Shaping an antibody Fv against a DUF4258 protein

The target is a DUF4258 domain-containing protein from Candidatus Roizmanbacteria, or possibly one domain of it: MRVVYSPHLKDRIKIRNFNENDPRVIFYRADKKYFDTLQNSNISIKNLIYNGAKQQLMKAFIYDKISNSVIIKTIHVESNQEIINRLKIGRYIKR

The starting binder is an antibody Fv, with VH and VL each numbered sequentially: VH: QVQLVQSGAEVKKPGSSVKVSCKASGGSFWFRSGMISWVRQAPGQGLEWMGGIIPIINIANYAQKFQGRVTITADESTSTAYMELSSLRSEDTAVYYCARLGKRDDDHVWGQGTTVTVSS VL: DIQMTQSPSSVSTSVGDRVTITCRASQDISYDLAWYQQKPGKAPKLLIYDAYFLASGVPSRFSGSGSGTDFTLTISTLQPEDFATYYCQQIKNIPPTFGGGTKVDIK

This is the structural model for those sequences.
């Protein structure tokens, strides 16, 4: 099964100066996992060094059955408050 | 390949209620694992999200405009979602759609729509 | 709630023309934006997801761009089947709100 970066993810890594390998690290070694019931995407979260500090990084991905690939869609710094709010309304479901 | 099939057109009087069904043809896992949304469109108007339900955890969310008048439910055993709108007014005359709003084609599905007409 | 402001509300145009439709979010939605095409009597059809990606079977004359708050749908060379109403929708937050629509009519 291949792990593929979307064009948006590639641009975001370059523009925001993320480590190119961080999305793969988060995919394989997540600290927290959720499913996004609105976007129908998988969410993985890991604390990593970003901009000189330990920060909570989130990535979203989908499984593409046609290409038999995992497509990583995005990477962001994620706040605990946003996660709490999304869990409360059922948008995120723990995995 | 997954389809959402809705119940037929309804003609209702002001003050009554309507309940529209939305049956998924894809299998119970697909149905229960993500949000089923309800979106309406009055004649000549735009699209308006009313609410949605996540069947696996049985949590519904509603747009504030419809809070108190709309109830969205799901029956996992029949892979069917329901939207009930109460205290109907003429302004509620619209086509009502159910939809899965996923990012990919196979997770993005709209029902055919159900016309609800509210008239005296 | 995130308000989506779509412009223009309508455009009269001819086959072969370039059509540009804009959508502005009241707050940052990253690239969590979808574009839809809707013809009379039909359910909306997904054209573009994640602001950029064409849905399956959508012709390459359609393209999407933007991130954050300002987004654009472009039809590079309008075809007869493209006369329709177009909507944007943000799926960053619940409620996932729609723009007001843009009707593309024959001139």

The site spans a target loop (Thr37, Leu38, Gln39), strand residues such as Asn40, Lys73 and His76, helical residues including His8, Arg12 and Ile89, and another loop at Gly90 and Arg91. Residues marked VH or VL are the binder's; all others are the target's. Every structure and outcome here is a computer prediction, not a laboratory measurement.

The first variant puts leucine in place of VL Asp32, which hydrogen-bonds to Gln39. It scores below the starting design, which remains the running best. No reliable pose emerges, but leucine cannot make that bond, so the position probably needs a polar partner for the glutamine.

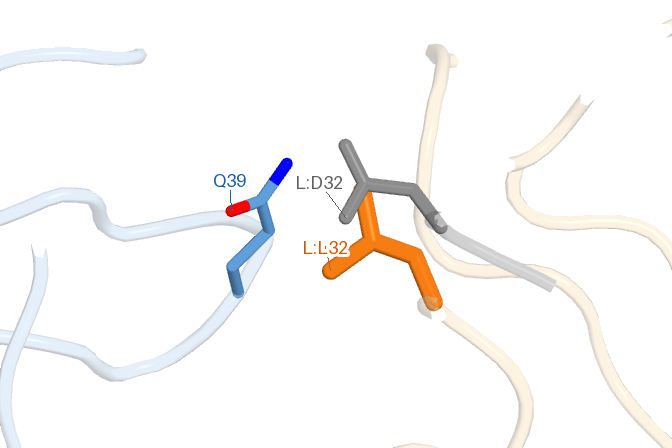
Leucine in place of VL Asp32 near Gln39, with the old side chain gray, the new one orange and target residues blue. In every panel, a dashed line is a polar contact in that particular model; some don't hold up in repeat predictions, and the text doesn't count them.

Next come isoleucine in place of VL Asp50, which forms a salt bridge with Lys73, and tryptophan in place of VL Ile91, which rests against Gln39 and makes a backbone hydrogen bond to it. The pair is predicted to be very harmful and is dropped. The binder's placement becomes uncertain. Lost charge pairing, crowding by the large ring, or both could be responsible.

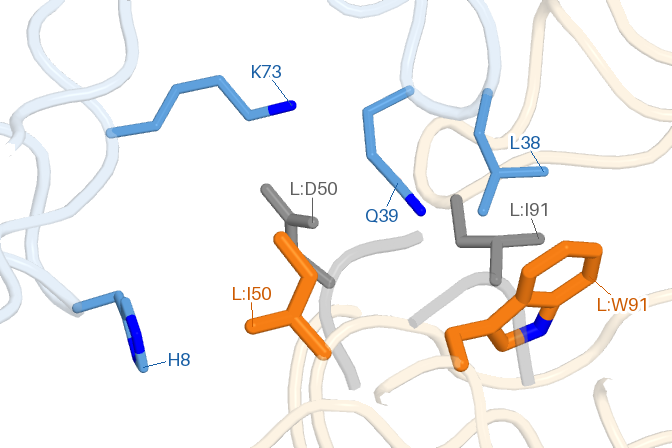
Isoleucine in place of VL Asp50 and tryptophan in place of VL Ile91, with His8, Leu38, Gln39 and Lys73.

Another variant has lysine in place of VH Ser33, which grazes Phe35 and Thr37, and arginine in place of VL Ser30, which has no lasting target contact. The modelled interaction gets stronger, making this the running best. The lysine remains peripheral, while the arginine lies against His76, hydrogen-bonds to it and forms a salt bridge with Glu82, despite the nearby positive Arg86. Its reach may help, but neither mutation is tested alone.

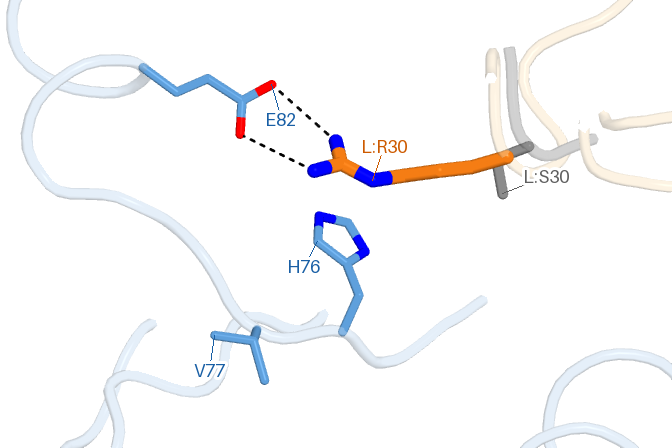
Arginine in place of VL Ser30, with His76, Val77 and Glu82.

Phenylalanine in place of VL Tyr52 removes the hydroxyl from a ring lying against His8. The mutation is predicted to be harmless but no help, so tyrosine stays. The new ring meets His8 too, suggesting that the hydroxyl adds little.

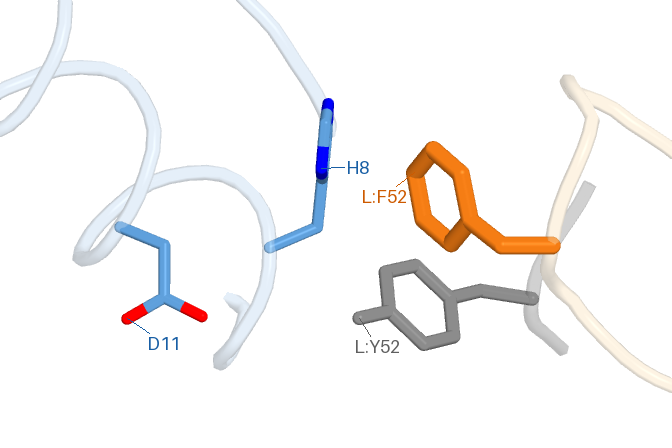
Phenylalanine in place of VL Tyr52, with His8 and Asp11.

Leucine in place of VH Ile57 reshapes a side chain that sits on Gly90 and Ile93. This variant scores above the running best and replaces it. Leucine touches the same residues, while VH Lys103 and VL Asp32 lose hydrogen bonds to Gln39, so the contacts do not explain the gain.

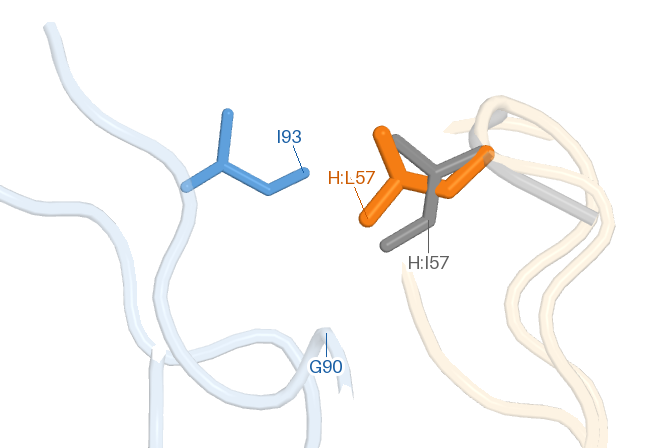
Leucine in place of VH Ile57, with Gly90 and Ile93.

The next variant combines glycine in place of VH Asn61, which hydrogen-bonds to the Ile89 backbone, with aspartate in place of VL Ile94, which packs against Ile89 and Arg91. The modelled interaction gets much weaker, and both are discarded. No dependable pose is found. Glycine has no side chain to make the bond, and aspartate brings charge to a nonpolar contact; either could do the damage.

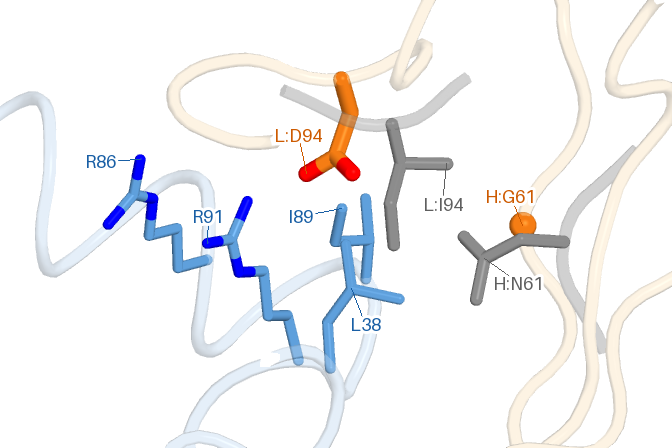
Glycine in place of VH Asn61 and aspartate in place of VL Ile94, with Leu38, Arg86, Ile89 and Arg91.

Phenylalanine in place of VH Leu101 enlarges a residue that leans on Leu38. It is predicted to be helpful and joins the running best. The ring only brushes Leu38 and Asn40, but VL Asp32 regains its bond to Gln39 and VH Ile59 settles against Ile89. Meanwhile VL Arg30 moves away from Glu82 and Arg86. The benefit may be indirect, through a shift in how the Fv sits.

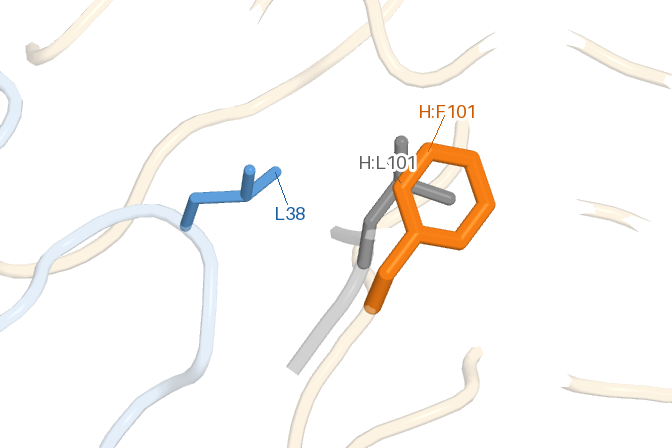
Phenylalanine in place of VH Leu101, with Leu38.

Arginine in place of VH Asp107 reverses the charge of a residue nestled against Asn40. The variant scores below the running best, so aspartate is retained. Arginine scarcely contacts Asn40, and a new backbone bond from VH Lys103 to Lys73 does not compensate. A short acid probably suits this spot better than a long base.

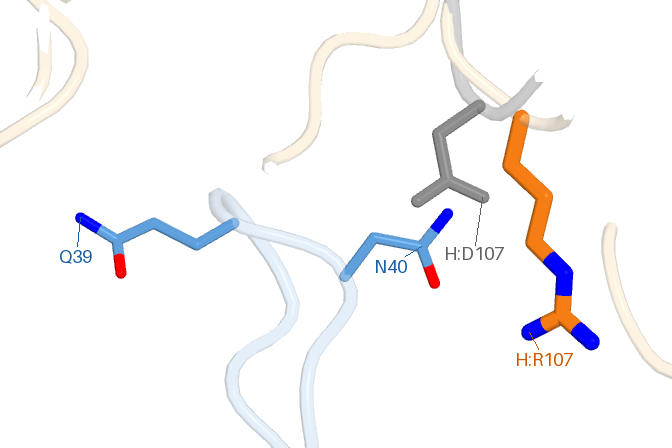
Arginine in place of VH Asp107, with Gln39 and Asn40.

Three mutations then arrive together: valine in place of VH Ile56, which skims Ile93; glutamate in place of VL Tyr31, which rests on His8; and methionine in place of VL Ile91, which packs against Leu38 and Gln39. The modelled interaction is about unchanged, and none is kept. Valine stays marginal, and glutamate still meets His8 while adding a salt bridge to Arg12. Methionine preserves the packing, though its backbone bond moves from Gln39 to Arg91. Gains and losses may cancel.

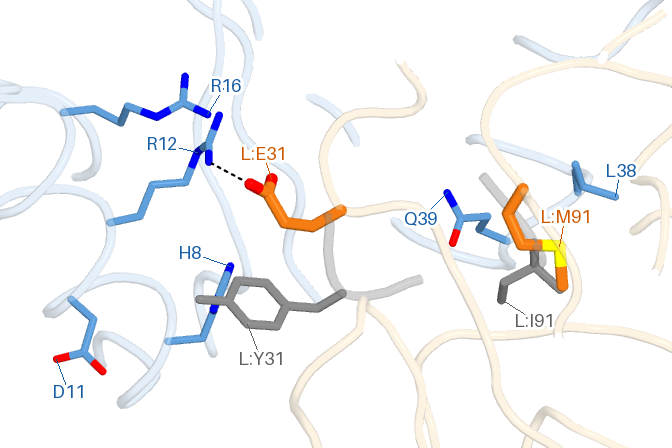
Glutamate in place of VL Tyr31 and methionine in place of VL Ile91, with His8, Arg12, Leu38 and Gln39.

Another set brings valine in place of VH Ile54, which touches Thr37 and Gly90; glutamine in place of VH Arg104, which lies on Ile62 and bonds to the Tyr63 backbone; and serine in place of VL Asn93, which hydrogen-bonds to Arg86. It scores level with the running best and is not adopted. The shorter side chains keep Thr37 and Ile62 but lose Gly90 and both hydrogen bonds, which therefore seem dispensable.

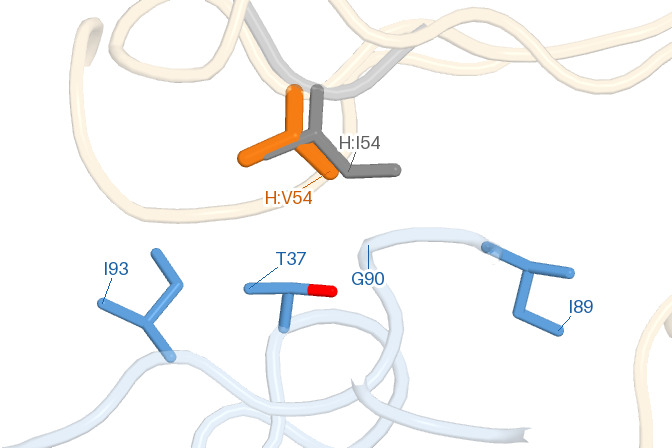
Valine in place of VH Ile54, with Thr37, Ile89, Gly90 and Ile93.

Asparagine in place of VL Arg30 removes a side chain that engages His76 and now lies near the like-charged Arg12. The prediction hardly moves, and arginine stays. Asparagine loses His76 and only just reaches Arg12. Relief from repulsion may offset the loss, or the His76 contact may be worth little.

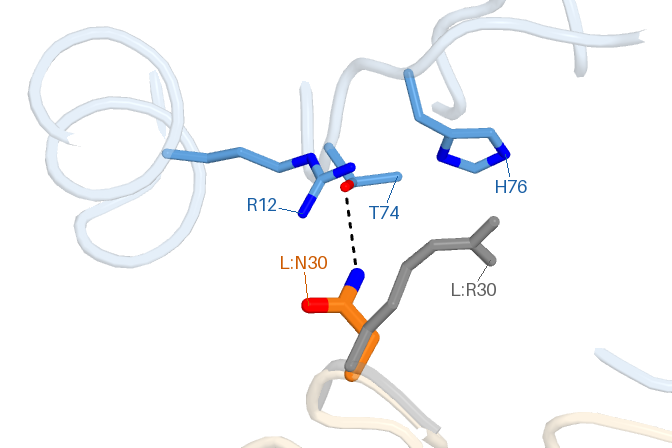
Asparagine in place of VL Arg30, with Arg12, Thr74 and His76.

Lysine in place of VH Phe101 puts a charge where the ring lightly contacts Leu38 and Asn40. This variant scores far below the running best and is rejected. The lysine hydrogen-bonds to Gln39 but sits close to the positive Lys73. Although VH Asp105 gains a salt bridge to Lys73, VH Lys103 loses its packing and backbone pairing with Gln39, and VH Arg104 leaves Ile62. The charge seems to rearrange CDR-H3 at a cost the new bonds cannot repay.

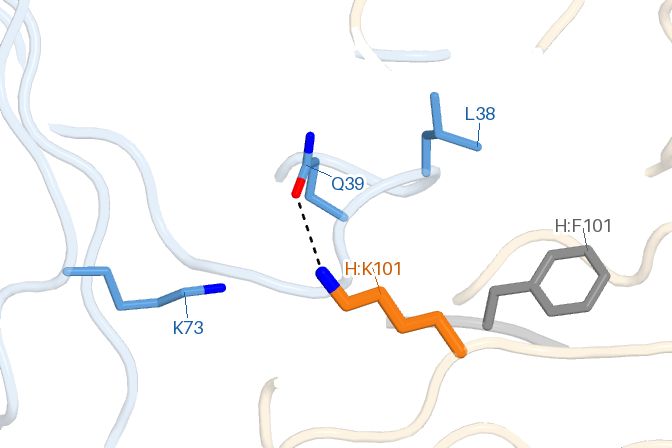
Lysine in place of VH Phe101, with Leu38, Gln39 and Lys73.

The following variant has serine in place of VH Asp107, beside Asn40, with leucine in place of VL Tyr31 and proline in place of VL Tyr52, where both rings touch His8. The modelled interaction gets weaker, so the running best stands. Leucine still reaches His8, but proline makes no stable contact, serine nearly loses Asn40, and VL Asp50 loses a backbone bond to His8. Thinner packing is a plausible cause, though no single mutation can be blamed.

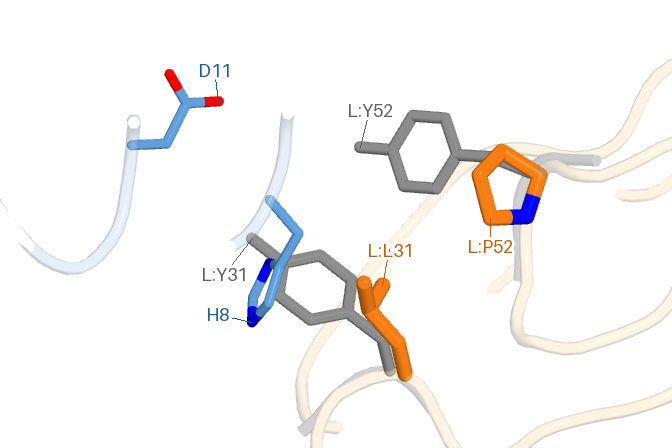
Leucine in place of VL Tyr31 and proline in place of VL Tyr52, with His8 and Asp11.

Glutamate in place of VH Leu57 introduces an acid over Gly90 and Ile93. It is predicted to be roughly neutral, and leucine is kept. Glutamate loses Gly90 but still touches Ile93. Like leucine, and unlike isoleucine, it is unbranched at the beta carbon, so shape may matter more here than hydrophobicity.

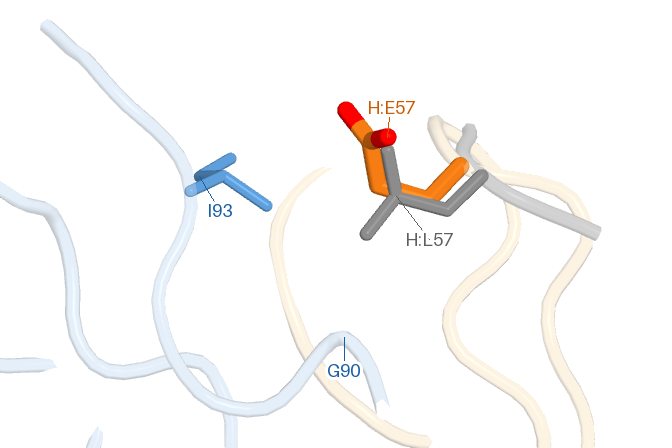
Glutamate in place of VH Leu57, with Gly90 and Ile93.

A further variant carries lysine in place of VH Ile59, which touches Ile89; aspartate in place of VL Phe53, which lies on Pro7 and His8; and leucine in place of VL Ile91, against Leu38 and Gln39. Together they are predicted to be helpful, and all enter the running best. Lysine still packs against Ile89, and aspartate takes over the Lys73 salt bridge from VL Asp50. Leucine keeps the packing while its backbone bonds to both Gln39 and Arg91. VH Lys103 also gains a hydrogen bond to Gln39. This fuller network may explain the gain, but the credit cannot be divided.

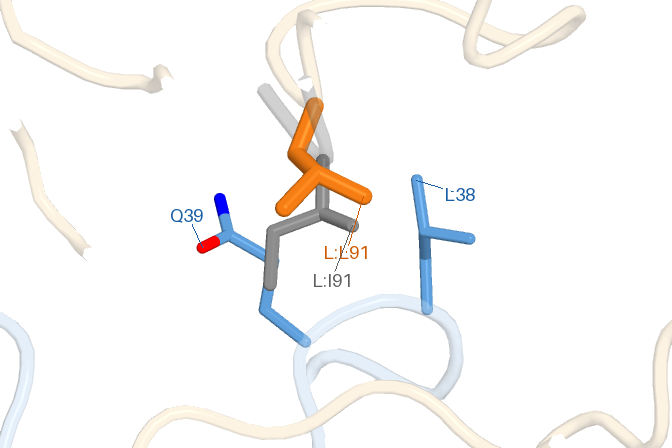
Leucine in place of VL Ile91, with Leu38 and Gln39.

This design is the overall best, scoring far above the start with a confidently predicted interface. It carries VH Lys33, Leu57, Lys59 and Phe101, and VL Arg30, Asp53 and Leu91: VH: QVQLVQSGAEVKKPGSSVKVSCKASGGSFWFRKGMISWVRQAPGQGLEWMGGIIPILNKANYAQKFQGRVTITADESTSTAYMELSSLRSEDTAVYYCARFGKRDDDHVWGQGTTVTVSS VL: DIQMTQSPSSVSTSVGDRVTITCRASQDIRYDLAWYQQKPGKAPKLLIYDAYDLASGVPSRFSGSGSGTDFTLTISTLQPEDFATYYCQQLKNIPPTFGGGTKVDIK

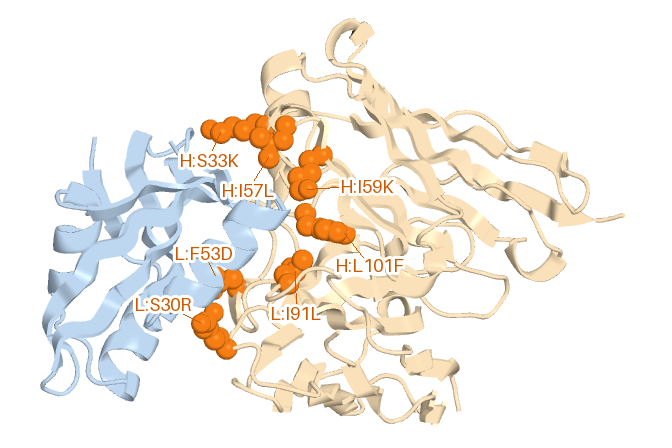
The final complex, with the target pale blue, the binder pale orange and side chains that differ from the start as orange spheres.

The predictions favor a binder centered on the stretch from Thr37 to Asn40, held by backbone bonds from VH Met35, VH Lys103 and VL Leu91. They prefer aspartate at VL 32 for Gln39 and at VH 107 for Asn40, a medium-sized nonpolar residue at VL 91, and phenylalanine at VH 101. Farther out, they favor leucine over isoleucine at VH 57 and, less certainly, an acid facing Lys73, a ring at VL 52 against His8, and nonpolar packing from VL 94 against Ile89. VL 30 and VH 57 both tolerate some variety.

They argue against leucine at VL 32 and positive charge at VH 101 or VH 107. Tryptophan at VL 91, isoleucine at VL 50, glycine at VH 61, aspartate at VL 94 and proline at VL 52 also deserve caution, though each is seen only alongside other mutations.